# Reshaping a minibinder against a META domain protein

The binder covered a stretch of β-strands and neighbouring loops on a META domain protein from Methanomassiliicoccales. This surface offered an exposed phenylalanine and several methionines, bordered by charged and polar groups.

Target sequence: MDLGKEIAGRRWELTSILLDGRQVEGVEGAGAYIVLGSDMMVQGRGGCNRFFGAYSLAADLLSFGNIASTKMYCHETMHVEDALFRALGLIMTVRVKDRTLEMRSDDGSTVLRFIEADEEGRGLPSSAPSESDDQTPSDAVQNDSDHPRSCR

Starting binder, 91 residues: NEDEELEEDLKEYSVEDLKDMIRQAKEQLKSLKSQERALKKKNVKSKEDRERKEEELAQIRKAIKGLKRYLKIFKKVLKEKKKEEKKRKKQ

Backbone model:
């Protein structure tokens, strides 16, 4: 299976972080997400700051390079962002099933889970612009993200 | 599109933050170029290893290109913000 095609260009909303065996609180609703571009750049928001970096993908082996980010401080969500950035450095594998993206460390003590955003993965870095493929991205678009994805 | 979205998001950041983002991006670019150079020099014997090497090089080169594009956007926004600061100081 070509995982690159299944994950590239889509917006993946972070739903849980297990970091070194401990579940991180407040992840849902923090507004964190990633996009893994076909240009081998990851970017997104960690809950407060925008971030970017390079990644590599061979079969299901996923590795992130150093993450660069803006340096704003957000009291309510900094712990989510800190945990995400630490977890990304530990990731070794990735899988996708049923619009759920899961990344894991080698020993499984660190796990990131994401769900694909309701909005069409619009205008992602190396995607074609979205005159429209007939999607209706509006704010209250559809699916299970109509309510929780209100960070817009 | 995503470049315009990034450009718009960056307008809320200070000149100091943008300078730091540019610094971080340049460091990442240096690292990727070093990795590309090292991989190009790696001696591989089998056809399978050569194909892996070529695929890995292609990914590194894509990331270099993407990072250069990010740098252009960061520098564009920084330049605009510096112009605005100079205008306010003259007022």
């Amino acid at each position: 299976m070509d995982l690159g095609k299944e994950i590239a260009g889509r917006r993946w909303e972070l739903t849980s972080i297990l970091l070194d065996g401990r579940q991180v609180e407040g992840v849902e609703g923090a507004g964190a997400y990633i996009v893994l571009g076909s240009d081998m750049m990851v970017q997104g928001r960690g809950g407060c700051n925008r971030f970017f970096g390079a990644y590599s993908l061979a079969a299901d082996l996923l590795s992130f390079g150093n993450i660069a980010s803006t340096k704003m401080y957000c009291h309510e969500t900094m712990h989510v962002e800190d945990a995400l950035f630490r977890a990304l450095g530990l990731i070794m594998t990735v899988r996708v099933k049923d619009r759920t993206l899961e990344m894991r460390s080698d020993d499984g003590s660190t796990v990131l889970r994401f769900i694909e955003a309701d909005e069409e993965g619009r205008g992602l870095p190396s995607s074609a612009p979205s005159e429209s493929d007939d999607q209706t991205p509006s704010d209250a678009v559809q699916n299970d993200s109509d309510h929780p994805r209100s960070c817009r | 599109n995503e470049d315009e979205e990034l450009e718009e998001d960056l307008k809320e950041y200070s000149v100091e933050d943008l300078k730091d983002m540019i610094r971080q991006a340049k460091e990442q670019l240096k690292s990727l170029k070093s990795q590309e150079r090292a991989l190009k020099k790696k001696n591989v014997k089998s056809k399978e290893d050569r194909e892996r090497k070529e695929e890995e090089l292609a990914q590194i080169r894509k990331a270099i290109k993407g990072l250069k594009r990010y740098l252009k956007i960061f520098k564009k926004v920084l330049k605009e913000k510096k112009k605005e600061e100079k205008k306010r100081k003259k007022q």

Binder helices 2 and 3 met over target F52, with helix 3 also covering target M40 and M41, while helix 1 reached target R45 and R50. All structures and binding effects described here were computed, and none was measured. Each round's swaps were made in the binder, starting from the best design so far.

## Round 1: Y70E

Binder Y70, in helix 3, rested against target M41 and F52. With glutamate there, predicted binding was reduced, and the swap was dropped. E70 kept target M41 and hydrogen-bonded to target Q43, but the pose shifted, and both it and binder L67 lost target F52. Losing the ring and placing an acid near target D39 probably both contributed.

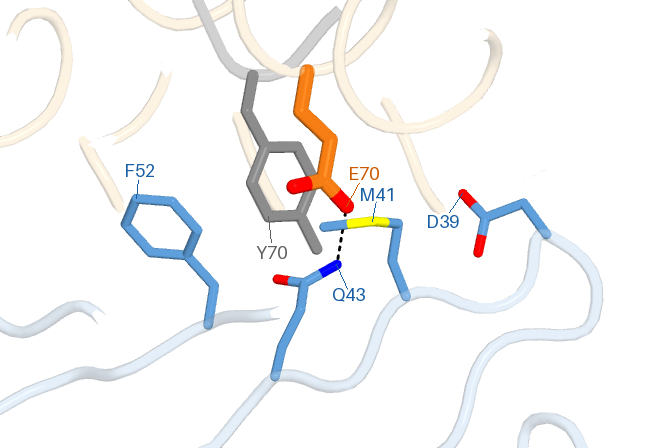
Y70E, with the old side chain gray, the new one orange, and target D39, M41, Q43 and F52 blue. In every panel, a dashed line is a polar contact in that particular model; the description keeps to bonds found in a majority of the models.

## Round 2: Q28Y and L67Y

Binder Q28, in helix 2, touched target F52 and hydrogen-bonded to the target N66 backbone; binder L67, in helix 3, covered target M41 and F52. The pair came out behind in the prediction and was discarded. Y28 lay along target N66 to A68, while Y67 met target M41 and G53 and bonded to the N66 backbone. Neither reached target F52, a plausible cost.

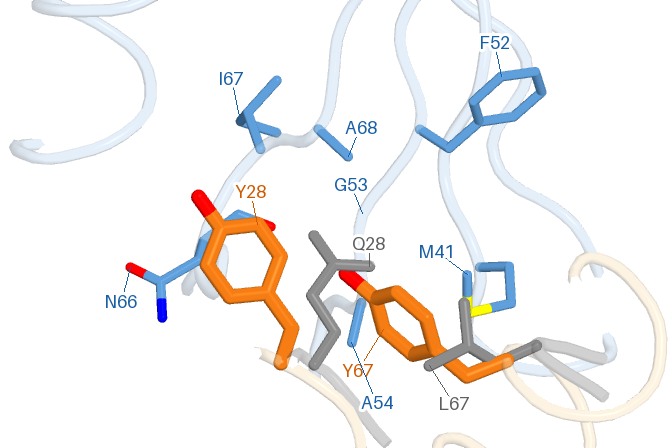
Q28Y and L67Y among target M41, F52, N66 and A68.

## Round 3: D20Q and A25W

In helix 2, binder D20 grazed target K71, and A25 sat against target F52. The swaps were predicted to be very harmful and were dropped. No reliable pose emerged, perhaps because tryptophan could not fit where a methyl group had been.

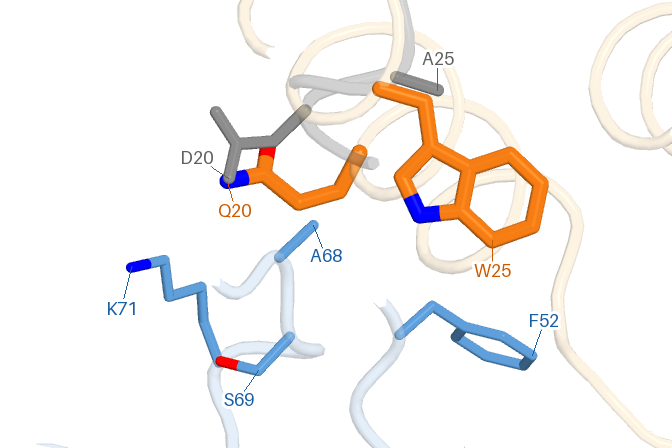
A25W and D20Q with target F52, A68, S69 and K71.

## Round 4: Q59N

Binder Q59, in helix 3, leaned on target M40 and hydrogen-bonded to the target L57 backbone. The swap was predicted to weaken binding, so glutamine stayed. N59 only brushed M40 and lost the bond, suggesting that an amide one carbon shorter could not span the gap.

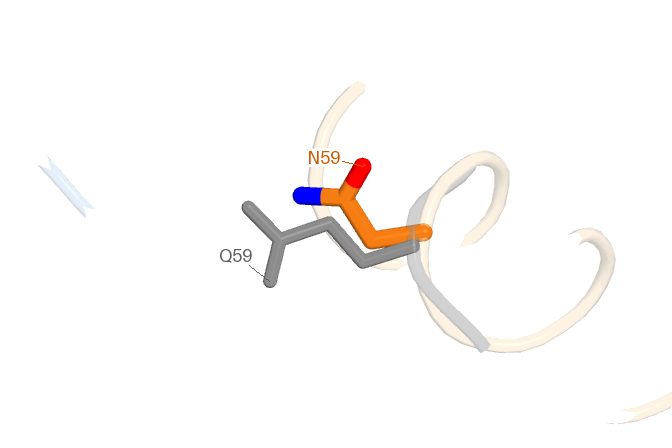
Q59N, with the old binder laid onto the new pose.

## Round 5: E2V

Binder E2, in helix 1, had no lasting target contact. Predicted binding was improved, and valine was carried forward. V2 merely grazed target Q43, so the contacts did not explain the gain.

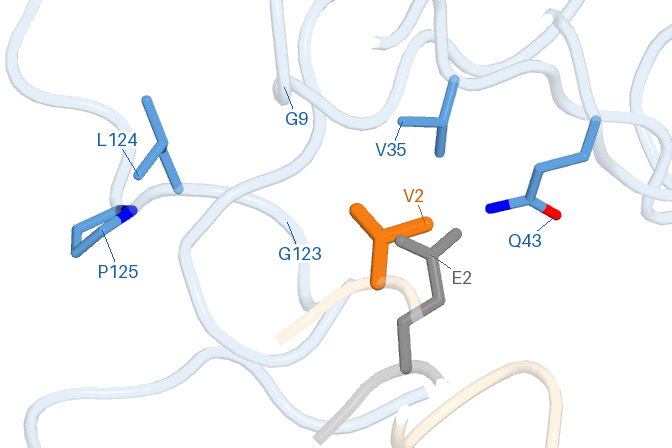
E2V near target V35 and Q43.

## Round 6: L6M and M21L

Binder L6, in helix 1, lay against target R50; binder M21, in helix 2, touched target F52 and T70. This pair came out ahead in the prediction and joined the best design so far. M6 only skimmed R50, whereas L21 kept its partners and added target S69. Branched leucine may have fitted more snugly, although neither swap was tested alone.

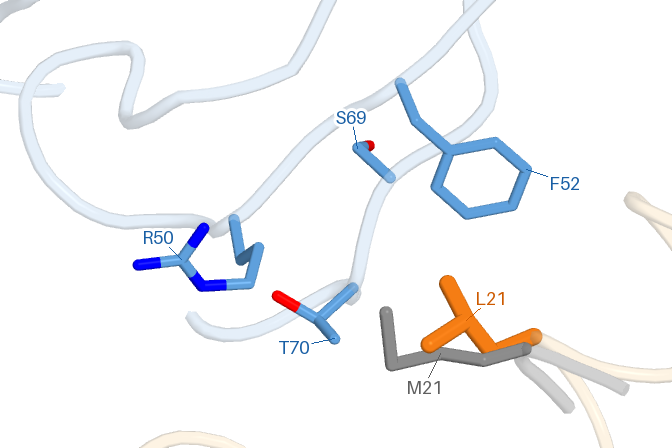
M21L with target R50, F52, S69 and T70.

## Round 7: D20N and Q59D

Binder D20 now formed a salt bridge with target K71, and Q59 still held target M40 and the L57 backbone. The combination was predicted to be harmful and was set aside. N20 had no stable partner, and D59 retained only M40. Either lost polar interaction could have mattered.

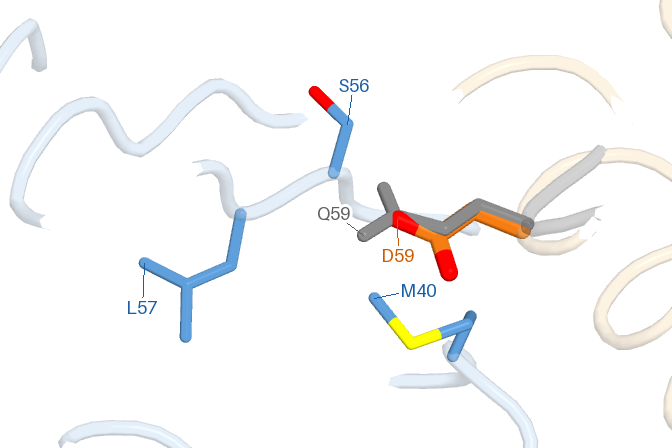
Q59D beside target M40, S56 and L57.

## Round 8: Q59D

Binder Q59, the partner of target M40 and L57, was next changed to aspartate alone. Predicted binding was reduced, and glutamine remained. D59 touched M40 without the backbone bond, as expected of a shorter side chain that normally cannot donate a hydrogen bond.

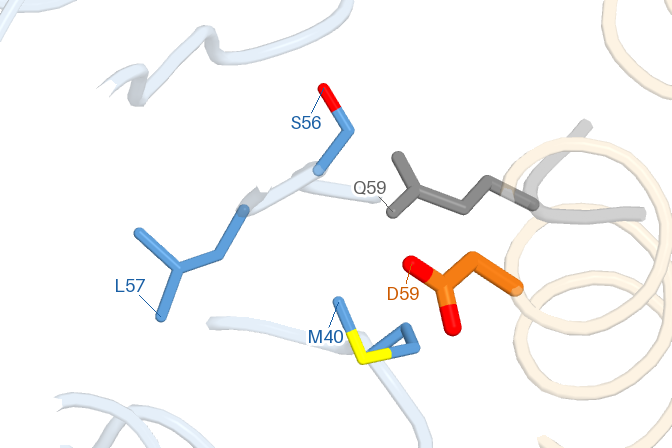
Q59D alone, with target M40, S56 and L57.

## Round 9: K47A

Binder K47, in helix 3, made no persistent target contact. Predicted binding was essentially unchanged, and the swap was not kept. Alanine found no partner either, consistent with a position outside the interface.

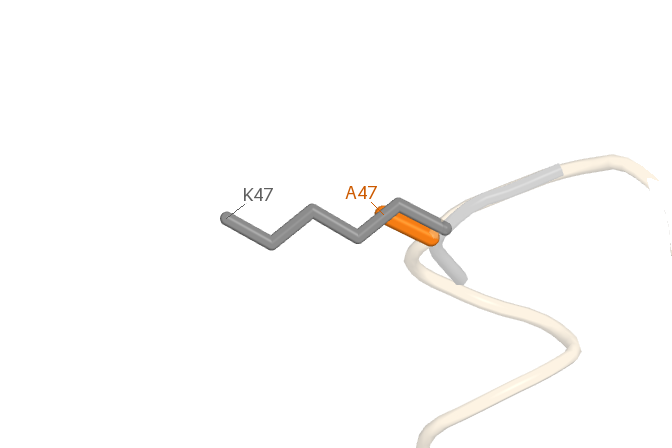
A close view of K47A.

## Round 10: E12R and K62V

Binder E12, in helix 1, no longer held its initial salt bridge with target R45; binder K62, in helix 3, rested on target D39 and M40. The pair was predicted to be harmless but was not adopted. V62 kept the same neighbours, while R12 sat near the positive R45. New contacts from binder L10 and Y13 to target R50 may have offset that repulsion.

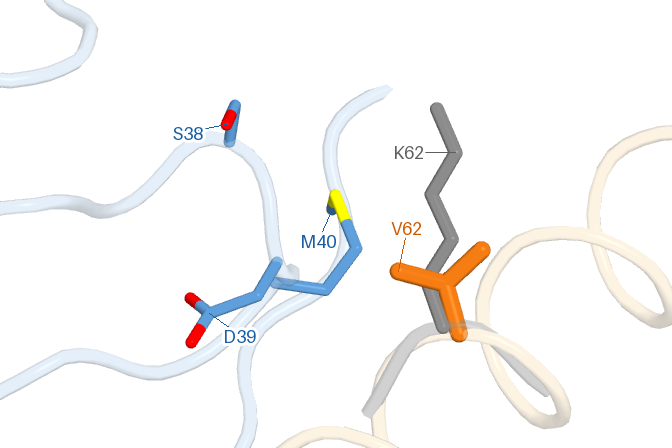
K62V beside target S38, D39 and M40.

## Round 11: E12W and A25Y

Binder E12 lacked a regular partner, and A25 lay against target F52. The variant came out far behind in the prediction and was discarded. It could not be placed confidently on the target. As in round 3, crowding at binder position 25 was the likely, though unisolated, cause.

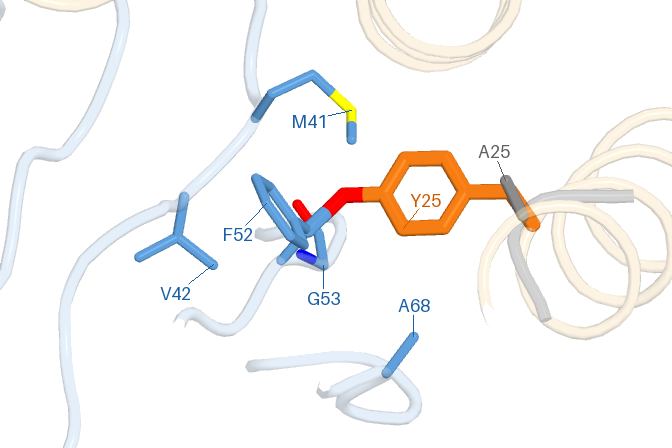
A25Y with target M41, F52, G53 and A68.

## Round 12: Q24Y

Binder Q24, in helix 2, touched target A68 and hydrogen-bonded to the target S69 backbone. Tyrosine was predicted to weaken binding and was dropped. It kept A68 but bonded to the target N66 backbone instead. Binder L21 lost target S69 and T70, and binder A25 lost target F52, suggesting that the ring unseated helix 2.

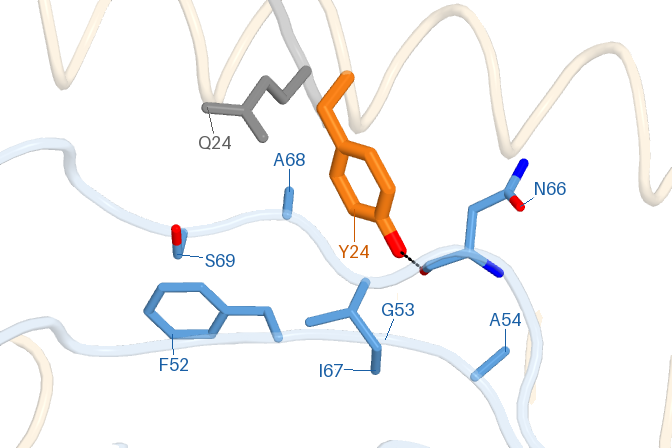
Q24Y near target F52, N66, A68 and S69.

## Round 13: L67H and F74Y

In helix 3, binder L67 covered target M41 and F52, and binder F74 also met F52. Predicted binding was sharply reduced, so neither swap was kept. Y74 stayed on F52, but H67 held only M41, and binder L21 lost F52. Adding polarity on both side chains may have disrupted this hydrophobic cluster.

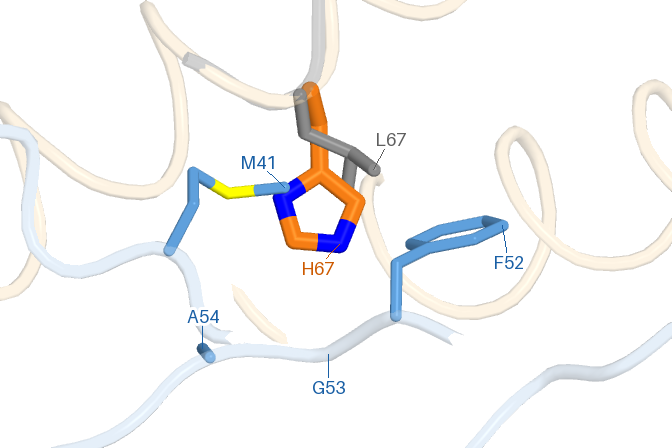
L67H with target M41, F52, G53 and A54.

## Round 14: A25L and L67K

Binder A25 and L67 both contacted target F52, with L67 also on target M41. The swaps were predicted to weaken binding greatly and were rejected. L25 grazed target A68, K67 bonded to the target N66 backbone, and both left F52, as did binder Q28. Bulk at 25, a partly buried charge at 67, or both could have been responsible.

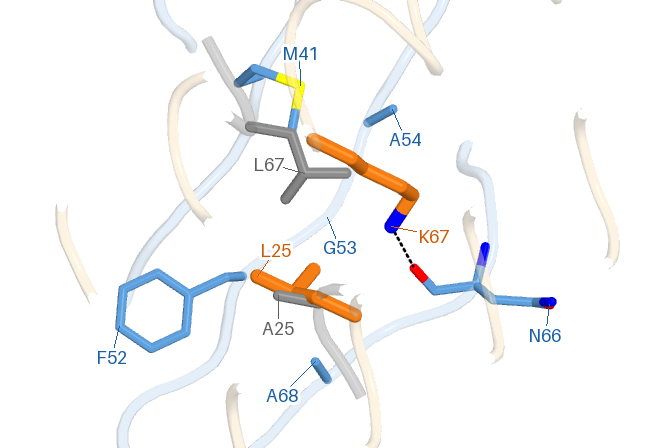
L67K and A25L among target M41, F52, N66 and A68.

## Round 15: L67W

Binder L67, lying over target M41 and F52, became tryptophan. The prediction came out about level, and leucine stayed. W67 kept those partners and added target G53 and A68. Binder M6 and L10 gained F52 while binder A25 and Q28 lost it, apparently an even trade.

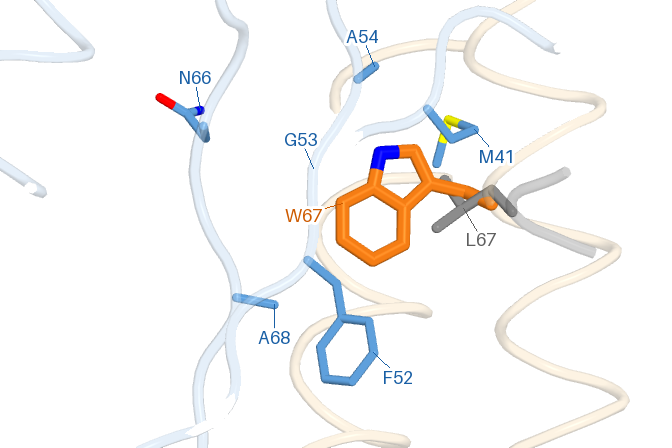
L67W with target M41, F52, G53 and A68.

## Round 16: E5P and L67Q

Binder E5, in helix 1, had no settled contact, while L67 spanned target M41 and F52. Together the swaps were predicted to be harmless, though neither was carried forward. P5 found no partner, and Q67 touched only M41. Contact between position 67 and F52 thus seemed dispensable here, perhaps because binder Y13 gained target C48 and R50.

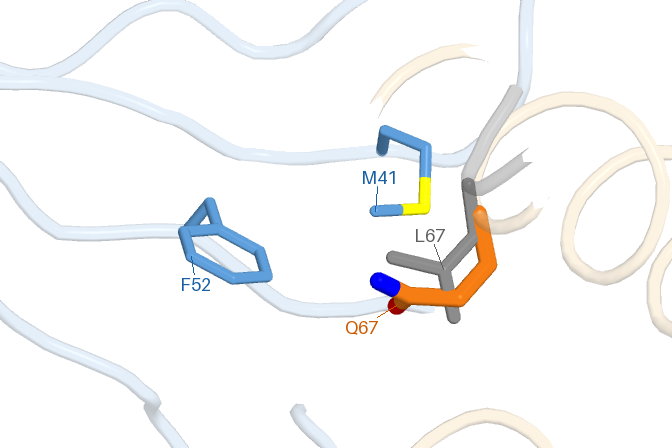
L67Q beside target M41 and F52.

## Round 17: V2A and R69K

Binder V2 brushed target Q43, and binder R69, in helix 3, formed a salt bridge with target D39. The pair was predicted to strengthen binding and was kept. A2 settled on target V35, and K69 preserved the bridge. New hydrogen bonds joined binder D3 and Y70 to target Q43, and binder Y13 to target T70. Closer seating may explain the gain, which could not be assigned to either swap.

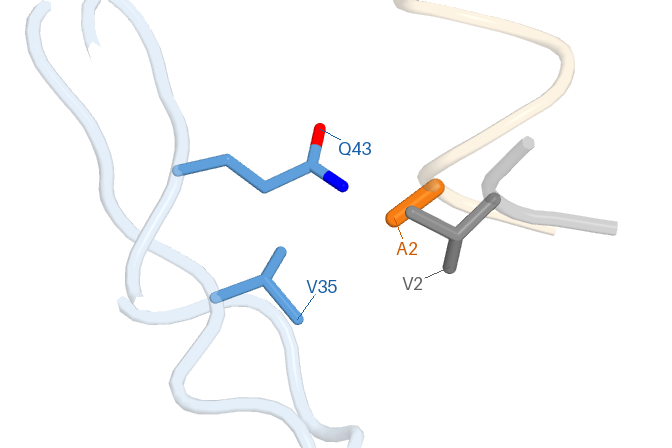
V2A with target V35 and Q43.

## Round 18: Y70W

Binder Y70 covered target M41 and F52 and now hydrogen-bonded to target Q43. Tryptophan came out behind in the prediction, so tyrosine stayed. W70 touched M41 and Q43 but lost F52 and the bond. Glutamate had also lost F52, suggesting that tyrosine's shape suited this spot.

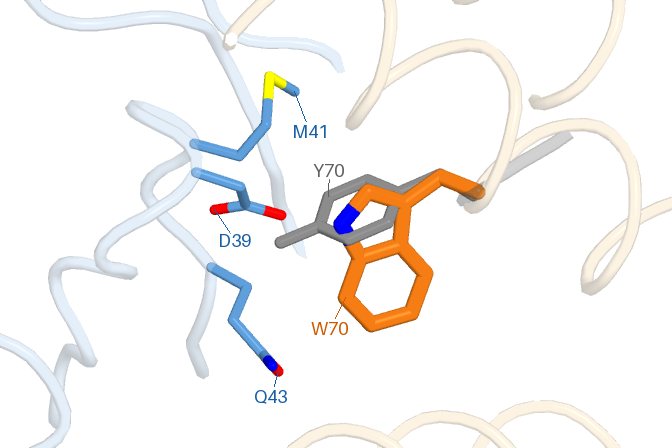
Y70W with target D39, M41 and Q43, the old binder laid onto the new pose.

## The resulting design

The best design overall came from round 17 and carried E2A, L6M, M21L and R69K. Its predicted binding was greatly improved over the start, and its interface was modelled with confidence.

Final binder: NADEEMEEDLKEYSVEDLKDLIRQAKEQLKSLKSQERALKKKNVKSKEDRERKEEELAQIRKAIKGLKKYLKIFKKVLKEKKKEEKKRKKQ

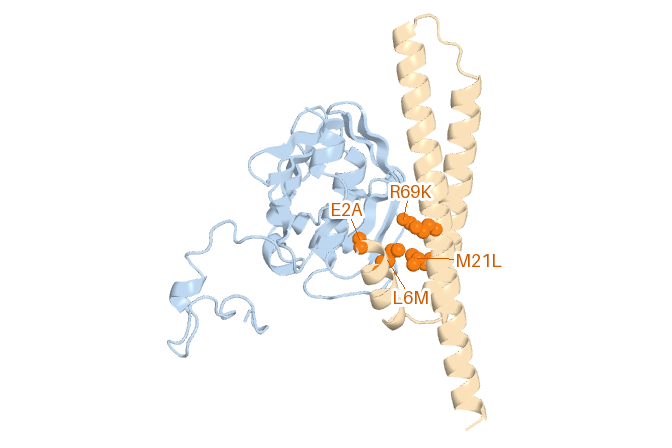
The whole final complex, with the target pale blue, the binder pale orange, and side chains that differ from the start as orange spheres.

## What this target wants from a binder

The predictions favored a close-fitting cover for target F52, built from binder L21, A25, Q28, L67, Y70 and F74. Position 25 appeared to need a small side chain, although its larger replacements always came with another swap. Position 70 preferred tyrosine, while 67 tolerated tryptophan and, alongside E5P, glutamine.

Around that core, the models favored glutamines at binder 24, 28 and 59, long enough to hydrogen-bond to the target backbone. At the rim, binder E5, D9, D20 and K69 complemented target R11, R45/R50, K71 and D39, respectively, and a small nonpolar residue suited binder position 2. The predictions argued against bulk at 25, shorter side chains at 59, an acid at 70, and aromatic replacements that displaced helix 2's backbone-binding glutamines.